Engineer: How does a nanobody hold on to a patch where greasy leucine and methionine side chains sit among charged ones? That is the problem posed by this site on the sulfurtransferase TusA from Succinivibrionaceae.

The target sequence is: MSTYQLDARTLRCPEPLMLLKAKMRTIAPGDTVELLSDDPVSARDVPAYCQFIGHILIATPSSEHPHRYVVQKKSS

The starting nanobody, numbered sequentially rather than by an antibody scheme, is: QVQLQESGGGLVQPGGSLRLSCAASGSFLFLLRMGWYRQAPGKQREQVATIRLAGGTNYADSVKGRFTISRDNAKNTVYLQMNSLKPEDTAVYYCNAKIYSLSDRVEESWGQGTQVTVSS

The two are predicted to dock like this:
């Protein structure tokens, strides 16, 4: 199980999701990606992507981690 | 690992036109944003125009209506069509790119610049 970090701050739709999708294609099931995005649209796009594909959305931005999304690649 | 090569600069009369090109080569996954900056003697480098991979553009107020940025994603090339050139446009024009690398990092690259001179 590996954790990968993607810093997509300063990028805007569709760029943060493009980076996330590209990373998810290359990692193993059960691996996680920590995405940093300050694009307000990511609050819609990341959960929607996870729901559609079946990836696990572990975390969304909080006061302690204001731009962080944590996504786990689905098991297959 | 990304190289940017500008071309198309030169000497032109006021009111004339030039088209700048910048080709990106090397290793990257996405060419997220390309743009043009310029620096005249004794002045700070300023943004002229940028274009995102999805097509969104931004222009400095001083060039709106005269300059047009475009990109050919198949050729990894950005263009700046400069019309109605003025002596104030005289500067070295630098290509800039923001890429997503094979090491999964957002990185920025600069070209070496091309001279544009508008003679009165």
């Amino acid at each position: 199980m590996s954790t990968y970090q993607l810093d997509a701050r300063t990028l805007r739709c569709p760029e943060p999701l493009m980076l996330l999708k590209a990373k998810m294609r290359t990692i193993a099931p059960g691996d996680t990606v920590e995405l940093l995005s300050d694009d307000p649209v990511s609050a819609r796009d990341v959960p929607a992507y996870c729901q559609f594909i079946g990836h696990i959305l572990i975390a969304t931005p909080s006061s302690e981690h204001p731009h962080r999304y944590v996504v786990q690649k689905k098991s297959s | 690992q990304v190289q940017l090569q500008e071309s198309g600069g030169g000497l032109v009369q006021p009111g004339g036109s030039l088209r700048l090109s910048c080709a990106a080569s090397g290793s990257f996954l996405f060419l997220l944003r390309m743009g043009w900056y310029r620096q005249a003697p004794g002045k700070q480098r300023e943004q002229v125009a940028t274009i995102r991979l999805a097509g969104g553009t931004n222009y400095a107020d001083s060039v709106k209506g005269r300059f047009t940025i475009s990109r050919d994603n198949a050729k990894n090339t950005v263009y700046l069509q400069m019309n109605s050139l003025k002596p104030e446009d005289t500067a070295v024009y630098y290509c800039n790119a923001k890429i997503y690398s094979l090491s999964d990092r957002v990185e920025e690259s600069w070209g070496q610049g091309t001279q544009v001179t508008v003679s009165s």

Analyst: All the structures and binding effects here come from computer prediction, not from experiment. The target presents a helical stretch bearing Glu15, Met18, Leu19, Ala22 and Lys23, a loop from Leu11 to Pro14, and Leu6 on a strand.

In the binder's CDR1, Phe30 lies on the target's Met18, Leu19 and Ala22, and Leu32 meets Leu11. In CDR2, Arg52 rests against Arg12 and forms a salt bridge with Glu15, while Leu53 touches Met18 and Ala54 touches Pro14. In CDR3, Tyr100 covers Leu6 and Leu19, and Asp104 pairs with Lys23.

Engineer: With that design as the baseline, what does Y100N/D104L do in CDR3?

Analyst: It is expected to be a much weaker binder. The model finds no reliable placement for it. Losing the ring over the target's leucines could be responsible, as could losing the salt bridge to Lys23, but the paired changes cannot be separated.

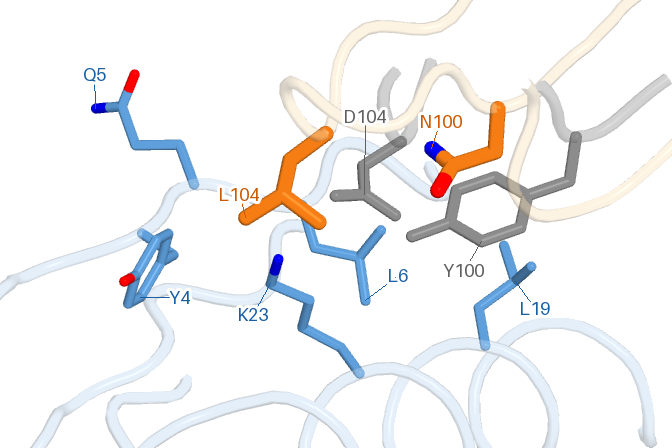
Y100N/D104L near the target's Leu6, Leu19 and Lys23, with old side chains in gray, new ones in orange and target residues in blue. Throughout, dashed lines are the polar contacts of just the one model drawn; the text follows the consensus of the predictions, so the two can differ.

Engineer: What about L32H in CDR1?

Analyst: That is predicted to be very harmful. The binder's Leu32 makes a nonpolar contact with the target's Leu11, and with the more polar histidine there, the docking becomes uncertain. In this background, histidine apparently finds nothing to make up for that contact.

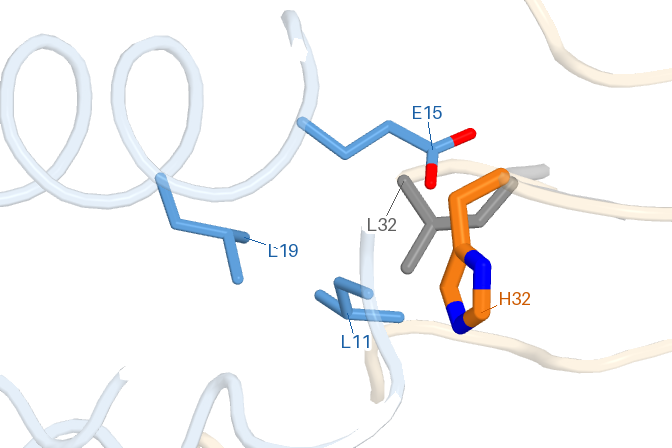
L32H beside the target's Leu11, Glu15 and Leu19.

Engineer: And D104F?

Analyst: This variant is a better predicted binder and becomes the baseline. The salt bridge goes, but the ring lies against the target's Ala22, Lys23 and Thr26. The binder's Tyr100 also gains a hydrogen bond to the backbone of Leu19, while Phe30 loses touch with that leucine. Lysine has a long hydrocarbon stem, and covering it and its neighbors may be worth more than an exposed charge pair.

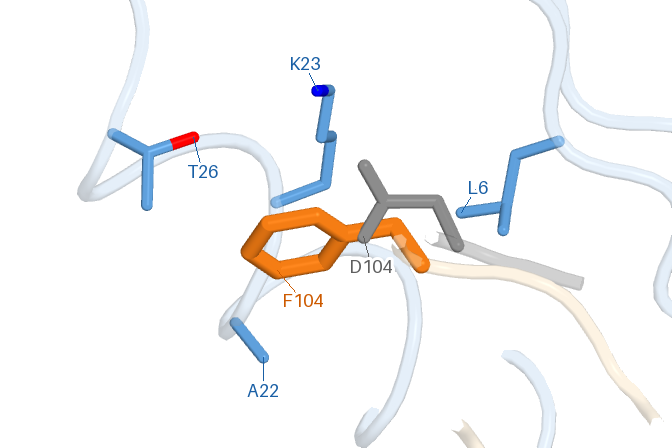
D104F with the target's Ala22, Lys23 and Thr26.

Engineer: How does R52H in CDR2 fare?

Analyst: It is expected to hurt badly. The binder's Arg52 reaches the target's Arg12 and Glu15, whereas the histidine variant has no dependable binding geometry. Histidine is shorter and mostly neutral, so it probably cannot sustain the salt bridge.

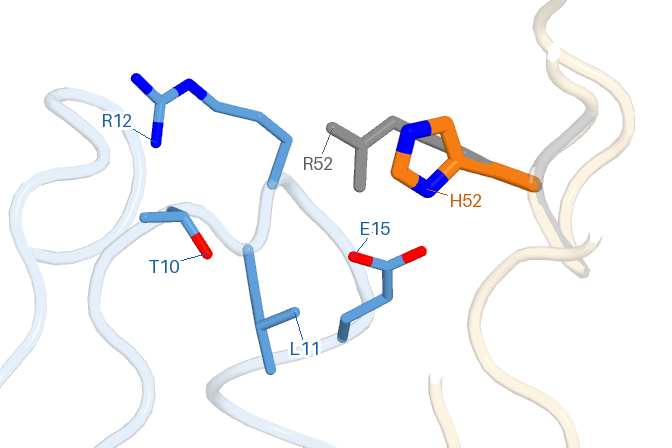
R52H laid onto the earlier design's pose, near the target's Arg12 and Glu15.

Engineer: Suppose we make L29I/Y100F.

Analyst: The pair is computed to be favorable, and both changes carry forward. The binder's Leu29 has no consistent contact, while Ile29 just grazes the target's Ala22. Phe100 still covers Leu6 and Leu19, though without a hydroxyl it loses the backbone hydrogen bond. These small differences do not explain the gain or show which change supplies it.

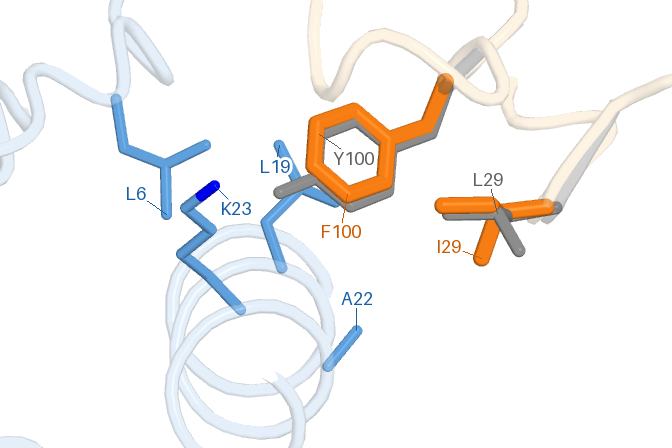
L29I/Y100F with the target's Leu6, Leu19 and Ala22.

Engineer: What happens with F100Y/F104D?

Analyst: That gives a poorer predicted binder. Either ring at position 100 covers the target's Leu6 and Leu19. Asp104 recovers its salt bridge with Lys23 but lacks the phenylalanine's contact with Thr26. This fits the earlier preference for a ring at 104, although the tyrosine may contribute too.

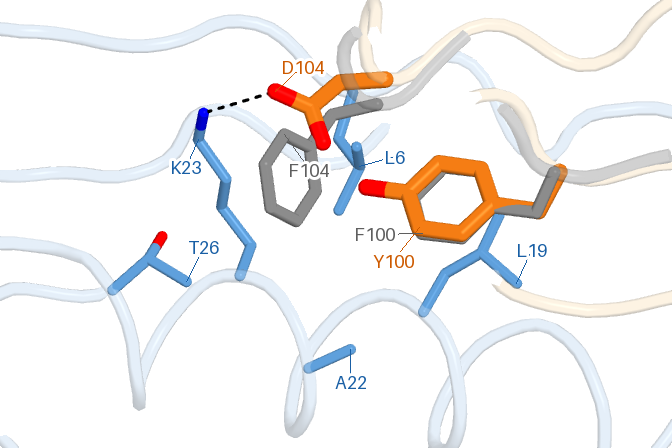
F100Y/F104D near the target's Leu6, Leu19, Lys23 and Thr26.

Engineer: What does F30K do in CDR1?

Analyst: It is computed to be strongly unfavorable. In this baseline, the binder's Phe30 sits on the target's Met18 and Leu19, and lysine only brushes Met18. Elsewhere, the binder's Leu32 and Leu53 gain contacts with Glu15, but Arg52 comes close to the like-charged Arg12. A flexible, charged side chain seems a poor cover for this greasy part of the helix.

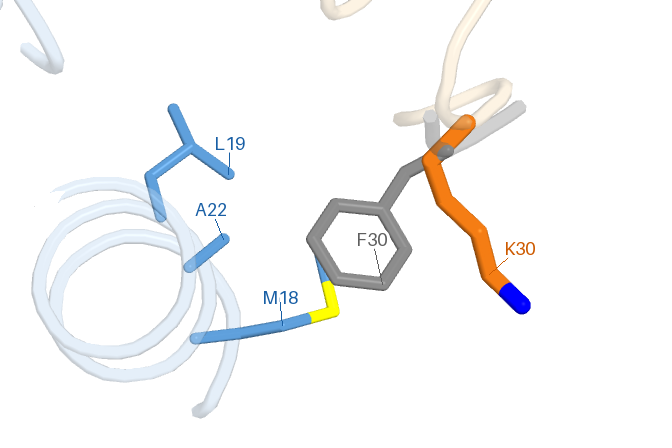
F30K facing the target's Met18, Leu19 and Ala22.

Engineer: And L32F/R33Q?

Analyst: This variant is expected to be a far weaker binder. The binder's Leu32 touches the target's Leu11 and Leu19. Phe32 keeps Leu11 but trades Leu19 for Glu15, and Phe104 picks up Leu6. A ring unable to hydrogen-bond may be a poor neighbor for a carboxylate. Position 33 makes no lasting contact either way, yet removing its charge could matter indirectly.

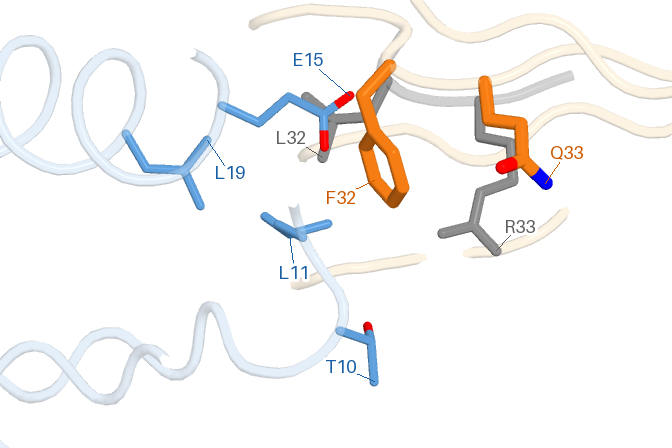
L32F/R33Q near the target's Leu11, Glu15 and Leu19.

Engineer: How about F30A?

Analyst: It is predicted to be very harmful. Alanine loses the target's Leu19 and hardly reaches Met18. The binder's Leu32, Leu53 and Phe104 gain contacts with Glu15, Met18 and Ala22, respectively, without making up for it. Since alanine brings no charge, the lysine result probably also reflects the missing ring.

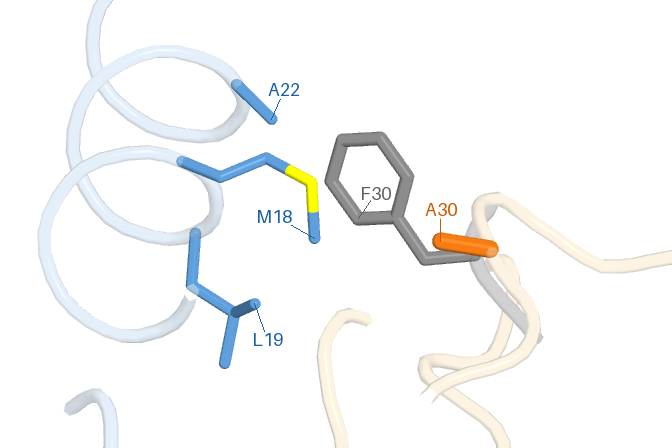
F30A opposite the target's Met18, Leu19 and Ala22.

Engineer: What comes of L32H/F100Y?

Analyst: It is expected to be a stronger binder, and it becomes the baseline. The nanobody shifts on the target. His32 leaves the target's Leu11 and Leu19 to lie against Glu15 and hydrogen-bond with it, while Tyr100 covers Leu11 and Leu19 instead of Leu6 and Leu19. The binder's Ile29 settles onto Leu19 and Ala22, and Phe30 reaches Glu15. In exchange, Arg52 gives up its salt bridge, Ala54 leaves Pro14, and Phe104 leaves Thr26.

Histidine seems to take over as the partner for Glu15, though neither change is isolated here. L32H is very harmful in the prediction for the starting design, which also has Tyr100, so its effect appears to depend on Ile29, Phe104 or both.

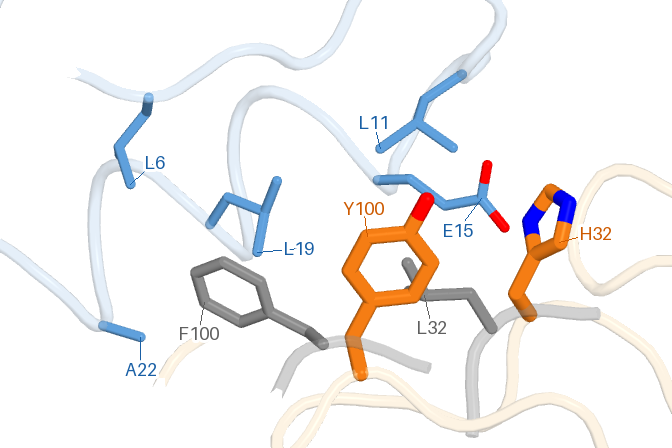
L32H/F100Y with the target's Leu11, Glu15 and Leu19.

Engineer: From there, what does F30M do?

Analyst: It is expected to hurt. Methionine touches the target's Glu15, Met18 and Leu19, just as phenylalanine does. The binder's Leu53 gains Met18, while Phe104 loses Leu19. A flexible chain may fill the space less snugly than a flat, rigid ring.

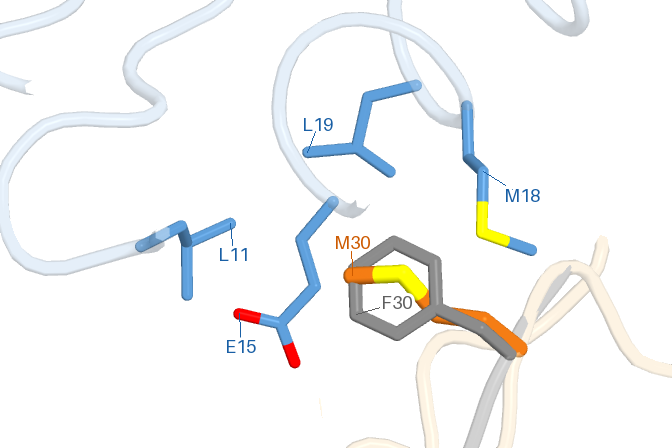
F30M against the target's Glu15, Met18 and Leu19.

Engineer: And Y100R?

Analyst: That is a far poorer predicted binder. The binder's Tyr100 covers the target's Leu11 and Leu19, and with arginine the model cannot settle on a complex. The likely cost is replacing an aromatic face with a charged group over those leucines.

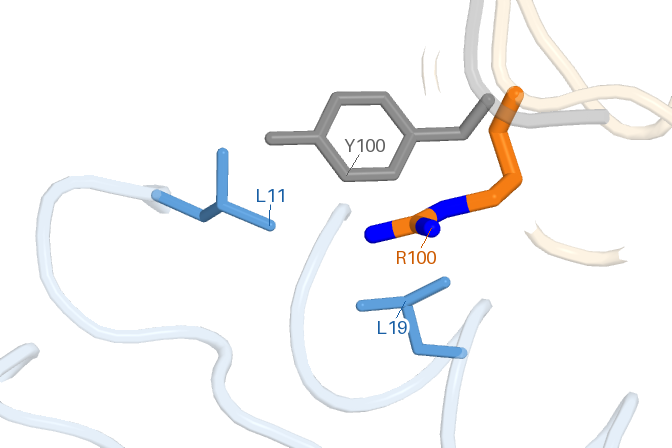
Y100R laid onto the earlier design's pose, beside the target's Leu11 and Leu19.

Engineer: What about Y100E/F104M?

Analyst: The combination is computed to be highly unfavorable, with no trustworthy placement. It removes both the ring over the target's Leu11 and Leu19 and the ring that now spans Leu6, Leu19, Ala22 and Lys23. Glutamate plausibly suits the leucines no better than arginine, but methionine's share of the loss is unknown.

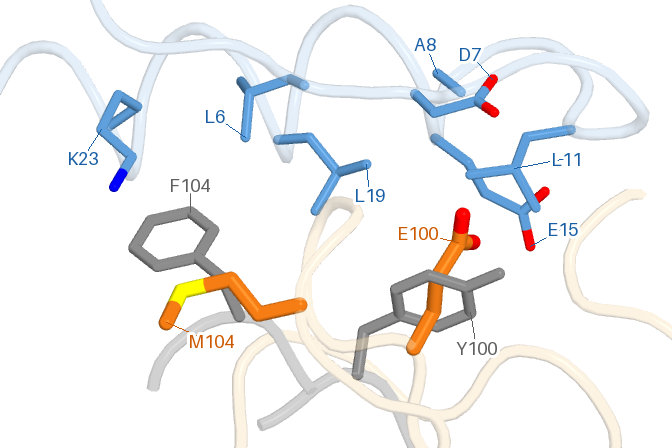
Y100E/F104M laid onto the earlier design's pose, near the target's Leu6, Leu11, Leu19 and Lys23.

Engineer: How does F30L/Y100F turn out?

Analyst: It is expected to be a much weaker binder. Leu30 still meets the target's Glu15, Met18 and Leu19, Phe100 still meets Leu11 and Leu19, and the binder's Leu53 adds Met18. The contacts alone do not explain the drop. The other variants at position 30 cast suspicion on the leucine, but the missing hydroxyl could also matter in this pose.

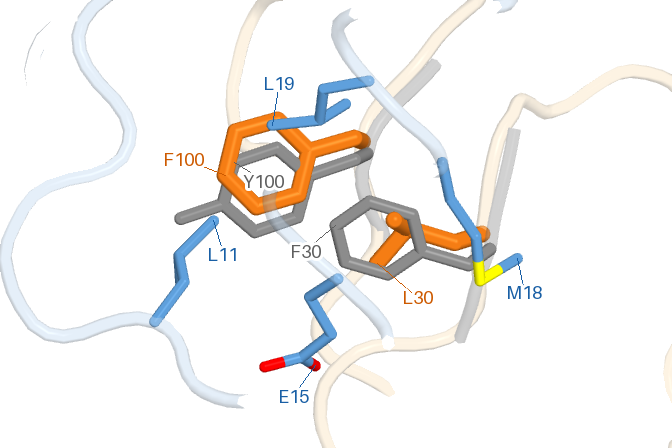
F30L/Y100F with the target's Leu11, Glu15, Met18 and Leu19.

Engineer: What is the effect of A54D/F104L?

Analyst: It is predicted to be severely harmful, leaving the docking unresolved. The binder's Ala54 only skims the target's Arg12 and Cys13, whereas Phe104 lies broadly across the helix and Leu6. Leucine may be too small to replace that ring, or the new charge in CDR2 may be disruptive.

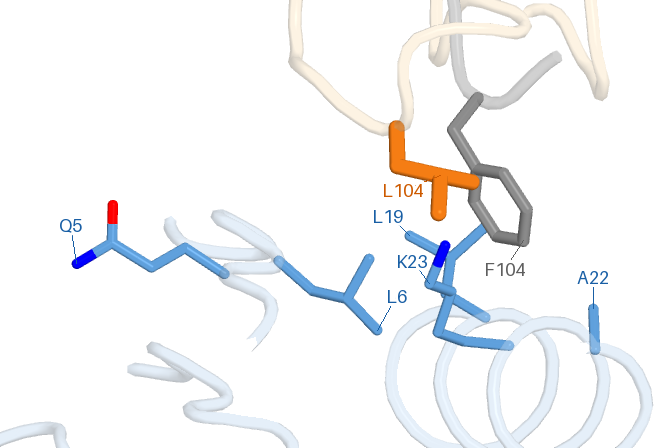
F104L near the target's Leu6, Leu19, Ala22 and Lys23.

Engineer: And F104D by itself?

Analyst: It is expected to hurt greatly. The contacts with the target's Leu6, Leu19, Ala22 and Lys23 vanish, and aspartate holds on to nothing in their place. Even its original salt bridge fails to return, which suggests that the shifted pose relies heavily on the ring.

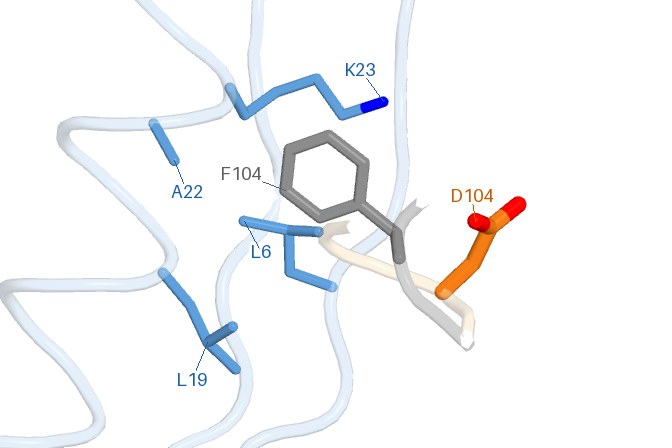
F104D facing the target's Leu6, Leu19, Ala22 and Lys23.

Engineer: Which design comes out best overall?

Analyst: The one carrying L29I/L32H/D104F, with position 100 back at its original tyrosine. It is a far better predicted binder than the start, and its interface is modelled with confidence.

Its sequence is: QVQLQESGGGLVQPGGSLRLSCAASGSFIFLHRMGWYRQAPGKQREQVATIRLAGGTNYADSVKGRFTISRDNAKNTVYLQMNSLKPEDTAVYYCNAKIYSLSFRVEESWGQGTQVTVSS

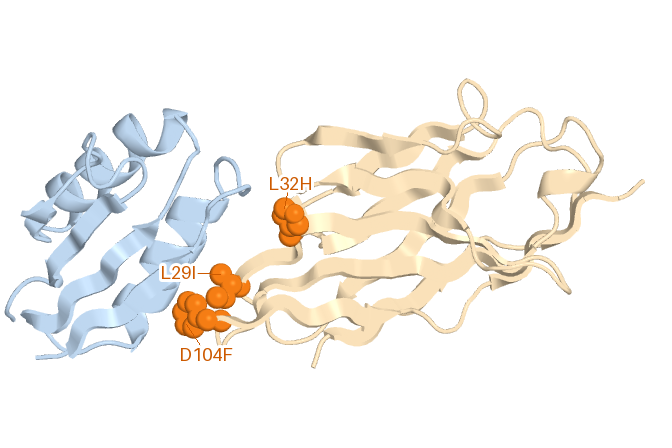
The whole final complex, with the target in pale blue, the binder in pale orange and side chains that differ from the start as orange spheres.

Engineer: So what does this target want from a binder?

Analyst: The predictions favor nonpolar cover centered on the target's Leu19, with a polar partner for Glu15. On the binder, that means phenylalanine at 30 over Met18 and Leu19, an aromatic ring at 100 over Leu11 and Leu19, and phenylalanine at 104 across Leu6, Leu19, Ala22 and Lys23. Tyrosine fills position 100 in the best design. Ile29 adds contact along the helix, and Leu53 rests on Pro14 and Glu15. The partner for Glu15 is Arg52 in the early pose and His32 in the shifted one, and that histidine is favored only in the right background.

The predictions disfavor smaller or more flexible side chains at 30, charges at 30 or 100, histidine at 52 while arginine holds the salt bridge, and giving up the ring at 104 to pair a charge with Lys23.